# Side-chain changes in a minibinder against a YwqK family antitoxin

The binder covers a surface built mostly from β-strands, where aromatic and aliphatic side chains lie among charged ones. It belongs to a YwqK family antitoxin from a Bacteroidota toxin-antitoxin system.

Target sequence: MTTAFIIALALGSIAQIKQSSEGIYLDENNNPFTGVYNEYYENGNIRIEMNLKSGIQDGYTNIYFVNGIKNEQRSYSDGLMNGTWITWNEMEVKLAEANYNKGQKNGKWYIWDEKGTLRYEMEYEDGAKIGIWKMYNESGELINEKEYTKRNK

Starting binder, 89 residues: MSEALKEYKEEAREKYRIEGNKVIVEKDGETYTRENGPFDIYEALIDAFDILKEENPDEDFSKNPEYLKVVGFKLAFEEMKKEAEEANQ

Structure prediction before any mutation:
């Protein structure tokens, strides 16, 4: 018995999850999987933590850099982008905060630069531009503002 | 196409590729999948720059590095998406 074999056994069972041709996550018995699915880097740090319901993303999916810092937090409902999506860089600086409803841009959107300066504030409703849009320069000074109104019902 | 714009397009094609509706990202020697998120961010940035251009008609945005990066990445994504669609034919 080699050291490599013992190390593999010490890692325990790896969940046997596969995707169907339609993108549904299945367990080893070909049933839609419900639960948390994790993937790992070679160093053992978590890379992806995915919440699944009946084989479809539902709840949070967390994505990490190799050093364990969170890269992205995604929110899903019934397999659609829904709720808040956040992206960070390796220095834990928030780069983007985006909101979705049923797969469409919806709600407040914020974008920062790599130094953490807020550069854009935006708002969407069902993919359409609404609200007050603000743009800032590298020094954080407001350089433009535009208001959008909802389209007629 | 300006030299800077071509460089940003190439940078995007080195960082991302598209397979169907998925964006594949390589970072620190690892590969992971993002779905639609990067497209939406660059689309939102284009929307913002459209406003800035409308409100600042005298400014030469072809010399604005942030604008060129956003356009370059957006163009790269559009090209990669078209290539992925053609590969499925």
């Amino acid at each position: 018995m080699t050291t490599a074999f013992i190390i593999a056994l010490a890692l325990g069972s790896i969940a046997q999850i596969k995707q169907s041709s339609e993108g549904i996550y299945l367990d080893e018995n070909n049933n839609p999987f419900t639960g948390v699915y994790n993937e790992y880097y070679e160093n053992g740090n978590i890379r992806i933590e995915m919440n699944l319901k009946s084989g479809i993303q539902d709840g949070y999916t967390n994505i990490y850099f190799v050093n364990g810092i969170k890269n992205e937090q995604r929110s899903y409902s019934d397999g659609l982008m829904n709720g808040t999506w956040i992206t960070w860089n390796e220095m834990e600086v928030k780069l983007a905060e985006a909101n979705y409803n049923k797969g469409q841009k919806n709600g407040k959107w914020y974008i920062w630069d790599e130094k953490g300066t807020l550069r854009y504030e935006m708002e969407y409703e069902d993919g359409a531009k609404i609200g007050i849009w603000k743009m800032y320069n590298e020094s954080g000074e407001l350089i433009n503002e535009k208001e959008y109104t909802k389209r007629n019902k | 196409m300006s030299e800077a714009l071509k460089e940003y397009k190439e940078e995007a094609r080195e960082k991302y590729r598209i397979e169907g509706n998925k964006v594949i990202v390589e970072k620190d020697g690892e590969t992971y999948t993002r779905e639609n998120g990067p497209f939406d961010i660059y689309e939102a940035l284009i929307d913002a720059f459209d406003i800035l251009k409308e409100e600042n008609p005298d400014e030469d945005f072809s010399k604005n590095p942030e604008y060129l990066k956003v356009v370059g990445f957006k163009l790269a994504f559009e090209e990669m998406k078209k290539e992925a669609e053609e590969a499925n034919q």

Helix 2 of the binder lies across target Trp109, Tyr120 and Trp133, while strand 3 runs past target Arg47 and Glu72. All structures and binding outcomes here are computed, with none confirmed by measurement. Each variant is made from the best design so far, the incumbent.

## Lys27Arg + Thr31Asp

For this variant, we'd expect binding on par with the incumbent, which stays. The binder loses Lys27's salt bridge to target Glu90 and Thr31's backbone hydrogen bond to target Arg47, and its pose shifts. Neither link appears essential.

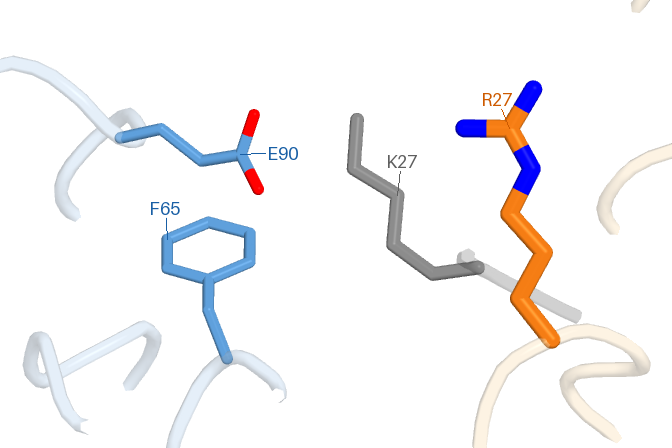
Lys27Arg near target Phe65 and Glu90, with the old side chain gray, the new one orange and target residues blue. Each close-up shows one of several predicted models, with close polar atoms joined by dashes; only those that persist from model to model count as bonds in the text.

## Ile51Ala + Glu66Phe

Applied to the incumbent, these changes are predicted to disfavor binding. Alanine keeps isoleucine's contacts with target Trp133 and Tyr148 but no longer reaches Met135 or Lys146. Position 66 trades a salt bridge with target Arg119 for packing against Tyr120. Either loss could matter.

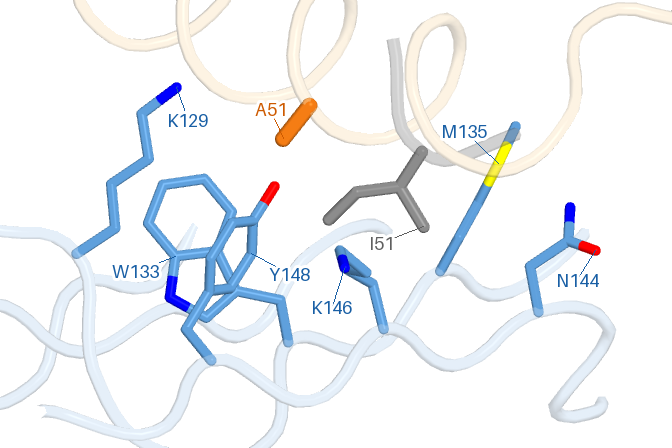
Ile51Ala among target Trp133, Met135, Lys146 and Tyr148.

## Thr33Tyr + Glu66Gly

This binder is expected to bind less avidly than the incumbent. Thr33 only grazes target Ile63, and tyrosine finds no lasting partner. Glycine removes the salt bridge to target Arg119 and, being flexible, may also loosen the binder's helix 3.

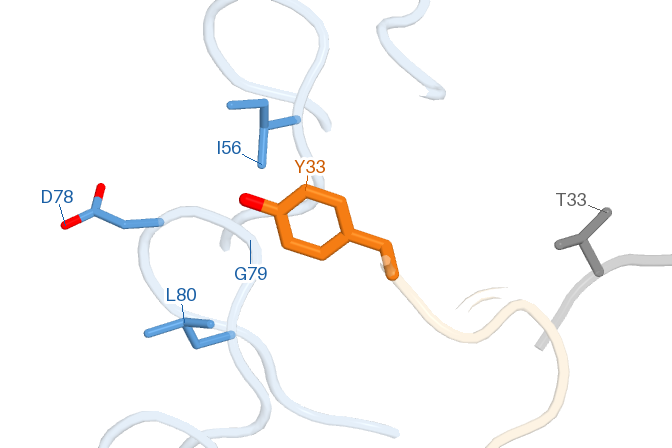
Thr33Tyr near target Ile56, Asp78 and Leu80, with the old binder overlaid on the new pose.

## Glu35Gln + Glu54Trp

Versus the incumbent, this variant is predicted to be much the weaker binder. Gln35 gains a hydrogen bond to target Tyr76, but Trp54 gives up the salt bridge to target Lys146 and finds no replacement. Binder Ile51 also leaves target Met135, so the damage plausibly lies in helix 2.

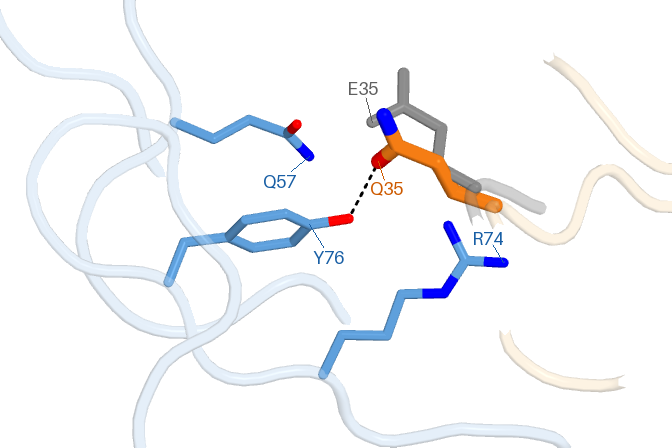
Glu35Gln beside target Gln57, Arg74 and Tyr76.

## Glu54Lys + Glu66Pro

With this pair, predicted affinity goes down. The salt bridges to target Lys146 and Arg119 both disappear, as does binder Asp47's hydrogen bond to target Tyr124. Lysine reverses a complementary charge, and proline may distort helix 3.

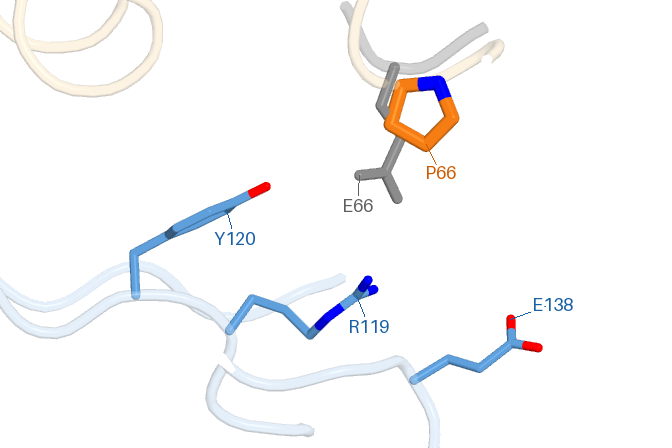
Glu66Pro near target Arg119, Tyr120 and Glu138.

## Ile41Phe + Met80Lys

Here we'd expect weaker binding than the incumbent's. Binder Ile41 rests against target Ala96 and Trp109, whereas phenylalanine keeps only Ala96. A flat ring may fit less well than a branched chain, although position 80, which has no lasting target contact, could act through the fold.

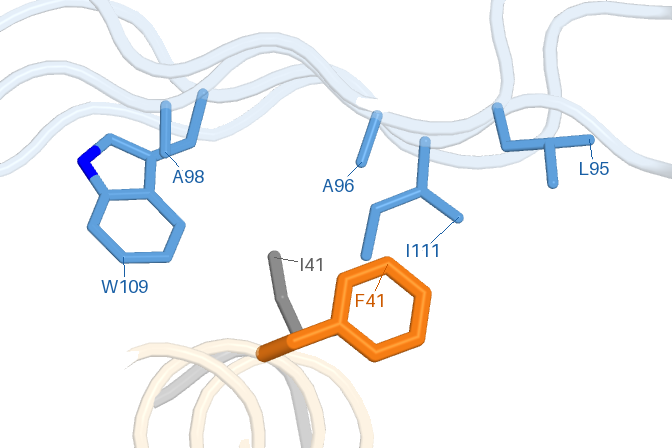
Ile41Phe beside target Ala96, Trp109 and Ile111.

## Leu45Tyr + Glu55His

In the model, these changes disfavor binding. Tyr45 still meets target Ile111 and Tyr120, and His55 still meets target Asn144. However, binder Ile41 loses target Trp109, suggesting that extra bulk at 45 displaces its neighbor one helical turn away.

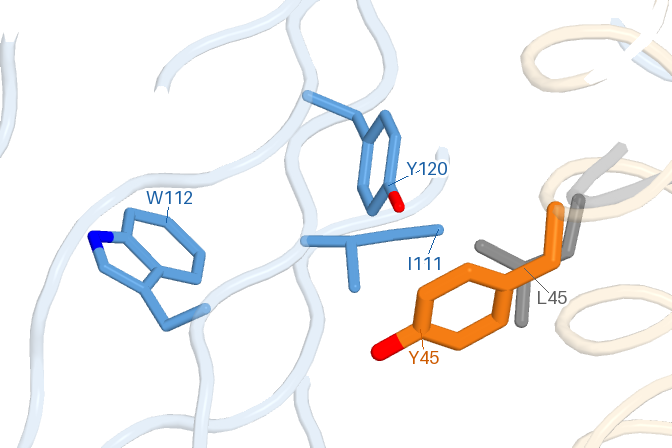
Leu45Tyr with target Ile111, Trp112 and Tyr120.

## Tyr32Leu + Val71Leu

This variant is predicted to bind about as avidly as the incumbent, which is retained. Either side chain at binder position 32 merely brushes target Tyr41 and Arg47, and position 71 has no persistent target partner, so the interface changes little.

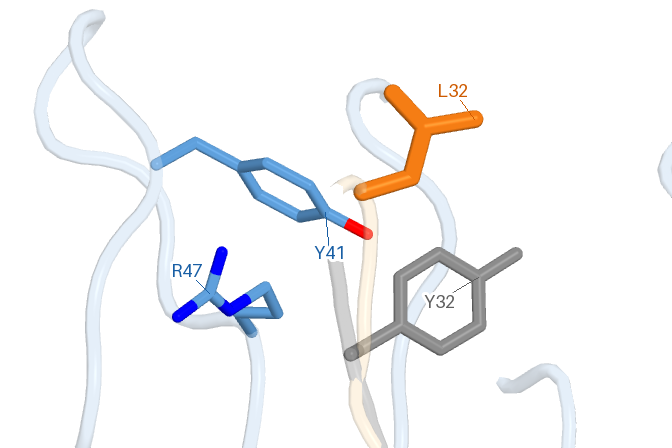
Tyr32Leu near target Tyr41 and Arg47, with the old binder overlaid on the new pose.

## Glu43Gln + Glu54Tyr

Against the incumbent, this is a far weaker binder in the prediction. Salt bridges to target Lys105 and Lys146 dwindle to glancing contacts, and binder Ile41 loses target Trp109. Neutral side chains seem poor substitutes for the acids near the two ends of helix 2.

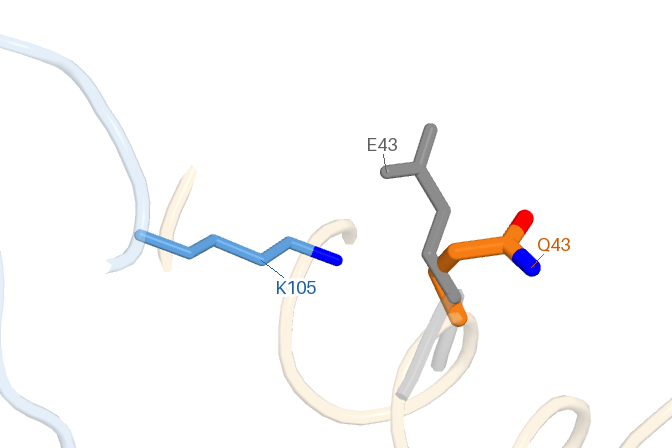
Glu43Gln beside target Lys105.

## Leu45Ala + Asp47Met

Computed affinity falls with these changes. Ala45 keeps target Tyr120 but loses Ile111. Met47 keeps target Trp133 but loses Lys129 and the hydrogen bond to Tyr124. The pose shifts and binder Asp40 leaves target Tyr100 and Trp109, so the original pair may help seat the helix.

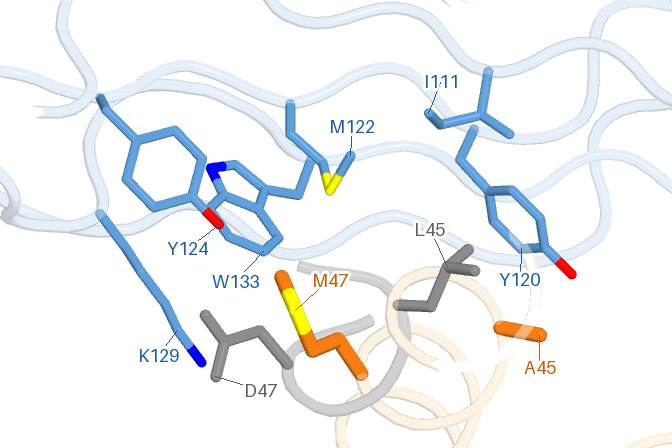
Leu45Ala and Asp47Met among target Ile111, Tyr120, Tyr124 and Trp133.

## Leu45Phe + Glu55Thr

We'd expect this variant to bind more weakly than the incumbent. Phe45 retains target Ile111 and Tyr120, and Thr55 gains a hydrogen bond to target Asn144. Yet binder Ile41, Ile51 and Leu52 lose target Trp109, Tyr148 and Asn144, respectively. Again, a ring at 45 may disturb packing along the helix.

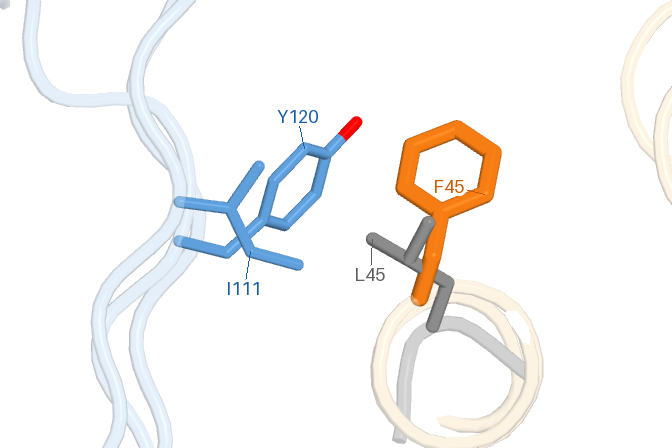
Leu45Phe with target Ile111 and Tyr120.

## Glu35Trp + Gly37Met

Applied to the incumbent, this pair is modelled as binding-neutral and is not kept. Trp35, like the glutamate, only skims target Arg74 and Trp85. Met37 reaches target Thr87, but the added hydrophobic bulk brings no evident benefit.

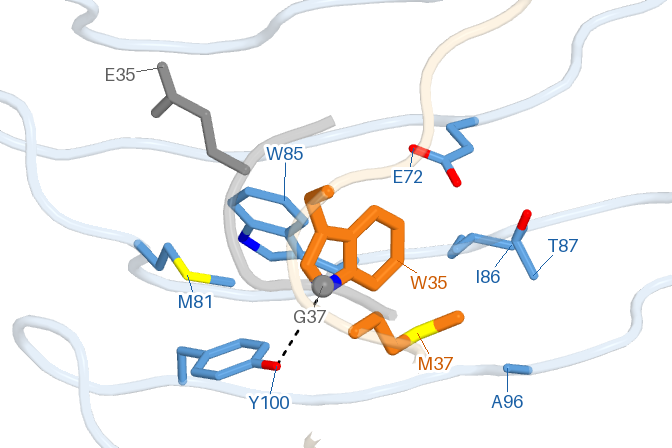
Glu35Trp and Gly37Met near target Glu72, Trp85 and Thr87.

## Arg34Glu + Ile51Ala

This binder is expected to bind about as avidly as the incumbent, which stays. Position 34 loses its salt bridge to target Glu72 but also sheds a like-charge encounter with Arg74. Ala51 loses target Trp133 and Met135, while binder Glu55 gains a salt bridge to target Lys146. Gains and losses may cancel.

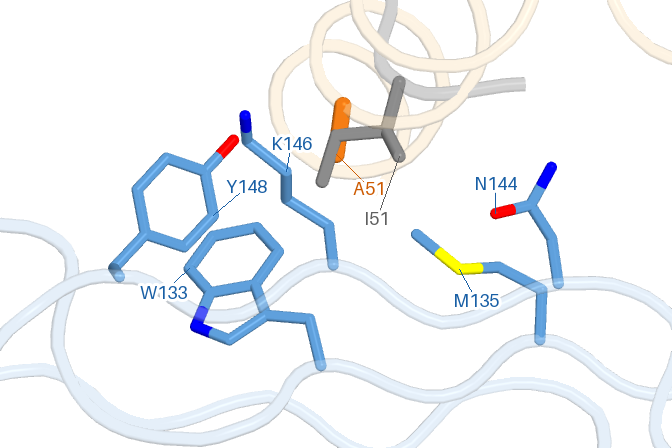
Ile51Ala near target Trp133, Met135, Lys146 and Tyr148.

## Tyr32Trp + Arg34Tyr

Versus the incumbent, this variant is the stronger predicted binder, and both changes carry forward. Trp32 settles against target Arg47, Ile48 and Ile63, where tyrosine made only marginal contacts. Tyr34 hydrogen-bonds to target Glu72 and lies against both Glu72 and Arg74. An uncharged polar ring plausibly suits this oppositely charged pair better than arginine does. Binder Glu30 also gains a salt bridge to target Arg47, while Lys27 loses its bridge to target Glu90.

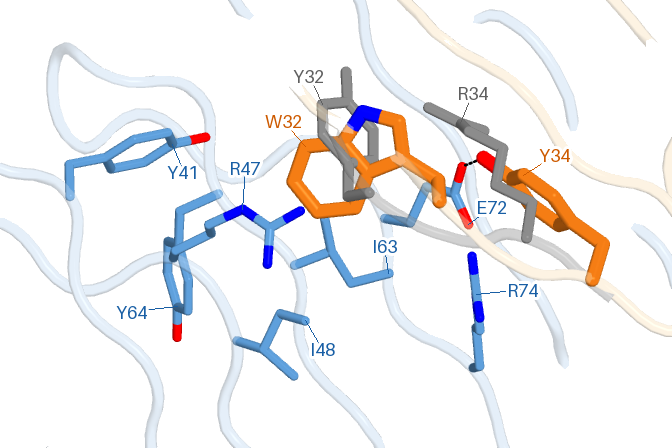
Tyr32Trp and Arg34Tyr among target Arg47, Ile63, Glu72 and Arg74.

## Asp40Glu + Leu45Glu

Predicted affinity drops far below the new incumbent's. The longer Glu40 loses aspartate's hydrogen bond to target Tyr100 and its close packing. Glu45 loses target Ile111 and puts a charge on a hydrophobic patch, probably at a desolvation cost. The pose shifts, and binder Glu30 parts from target Arg47.

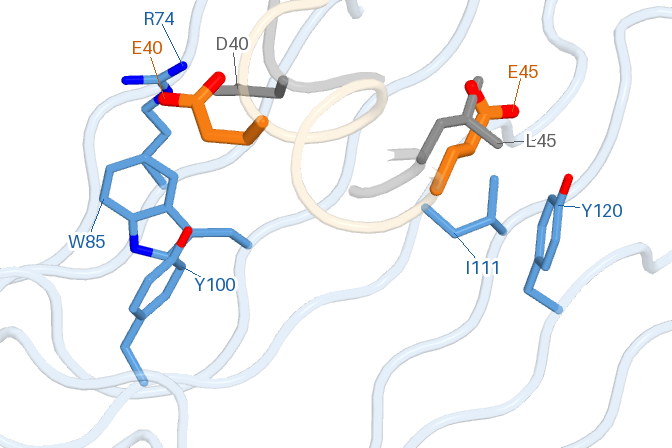
Asp40Glu and Leu45Glu with target Tyr100, Ile111 and Tyr120, the old binder overlaid on the new pose.

## Glu43His + Ala48Tyr

For this variant, we'd expect much weaker binding than the incumbent's. His43 loses the salt bridge to target Lys105. Tyr48 keeps target Tyr120 and Met135 and adds a hydrogen bond to the Tyr136 backbone. Its bulk may nevertheless lever the binder aside, since the pose shifts and binder Glu30 and Trp32 leave target Arg47.

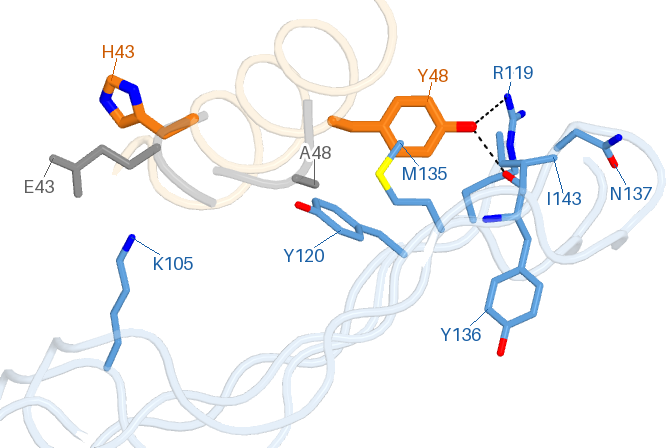
Glu43His and Ala48Tyr with target Lys105, Tyr120, Met135 and Tyr136.

## Phe49Tyr + Glu55Asp

These changes are predicted to favor binding, and both join the incumbent. Phe49 scarcely reaches target Tyr120, whereas tyrosine hydrogen-bonds to it. Asp55 keeps the contact with target Asn144 and adds a hydrogen bond, as does binder Asn56. Both conservative changes appear to improve polar pairing, though their contributions cannot be separated.

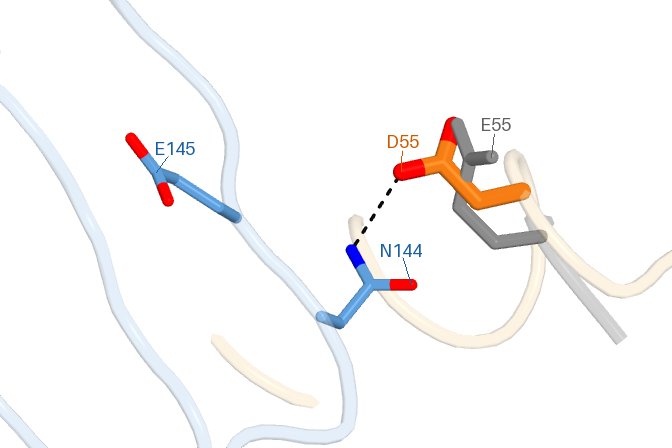
Glu55Asp beside target Asn144 and Glu145.

## Trp32Tyr + Lys74Phe

This binder is expected to bind more avidly than the incumbent and replaces it. Restored Tyr32 keeps target Ile63 but loses Arg47 and Ile48. Binder position 74 has no lasting target contact before or after. Binder Thr31's backbone hydrogen bond to target Arg47 and Glu54's salt bridge to target Lys146 also vanish. The contacts do not explain the gain.

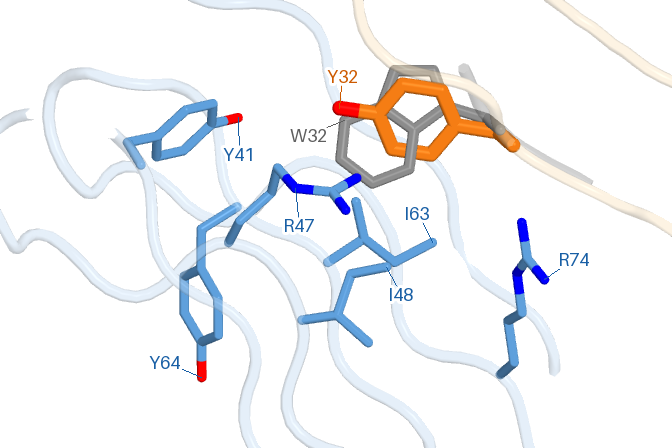
Trp32Tyr among target Tyr41, Arg47, Ile48 and Ile63.

## The resulting design

The best design carries Arg34Tyr + Phe49Tyr + Glu55Asp + Lys74Phe, with position 32 back at tyrosine. It is predicted to bind far better than the start, and its interface is modelled with confidence.

Final sequence: MSEALKEYKEEAREKYRIEGNKVIVEKDGETYTYENGPFDIYEALIDAYDILKEDNPDEDFSKNPEYLKVVGFFLAFEEMKKEAEEANQ

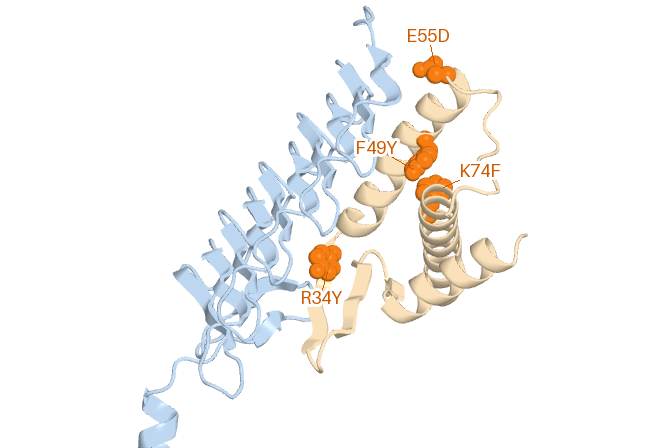
The final complex, with the target pale blue, the binder pale orange and side chains that differ from the start as orange spheres.

## What this target wants from a binder

Because changes come in pairs, single-position preferences are inferences. The predictions favor a helix 2 with compact hydrophobic side chains: binder Ile41, Ala44, Leu45 and Ala48 over target Trp109, Ile111 and Tyr120, followed by binder Ile51 and Leu52 over target Trp133 and Met135. Every variant replacing Leu45 fares worse, whereas alanine at 51 is tolerated in one pairing.

Around this core, they favor acids: binder Asp40 and Asp47 for target Tyr100 and Tyr124, and binder Glu43 and Glu66 for target Lys105 and Arg119. Variants replacing binder Glu54 also fare worse, although the final design does without its salt bridge.

They also favor hydrogen-bonding side chains that preserve the packing: binder Tyr34 at target Glu72 and Arg74, binder Tyr49 at target Tyr120, and binder Asp55 at target Asn144. An aromatic residue at binder position 32 covers target Ile63, while the role of binder Phe74 remains unexplained.

The predictions argue against rings at binder positions 41, 45 and 48, a charge at 45, and removing the acids that face the target's basic residues along the helices.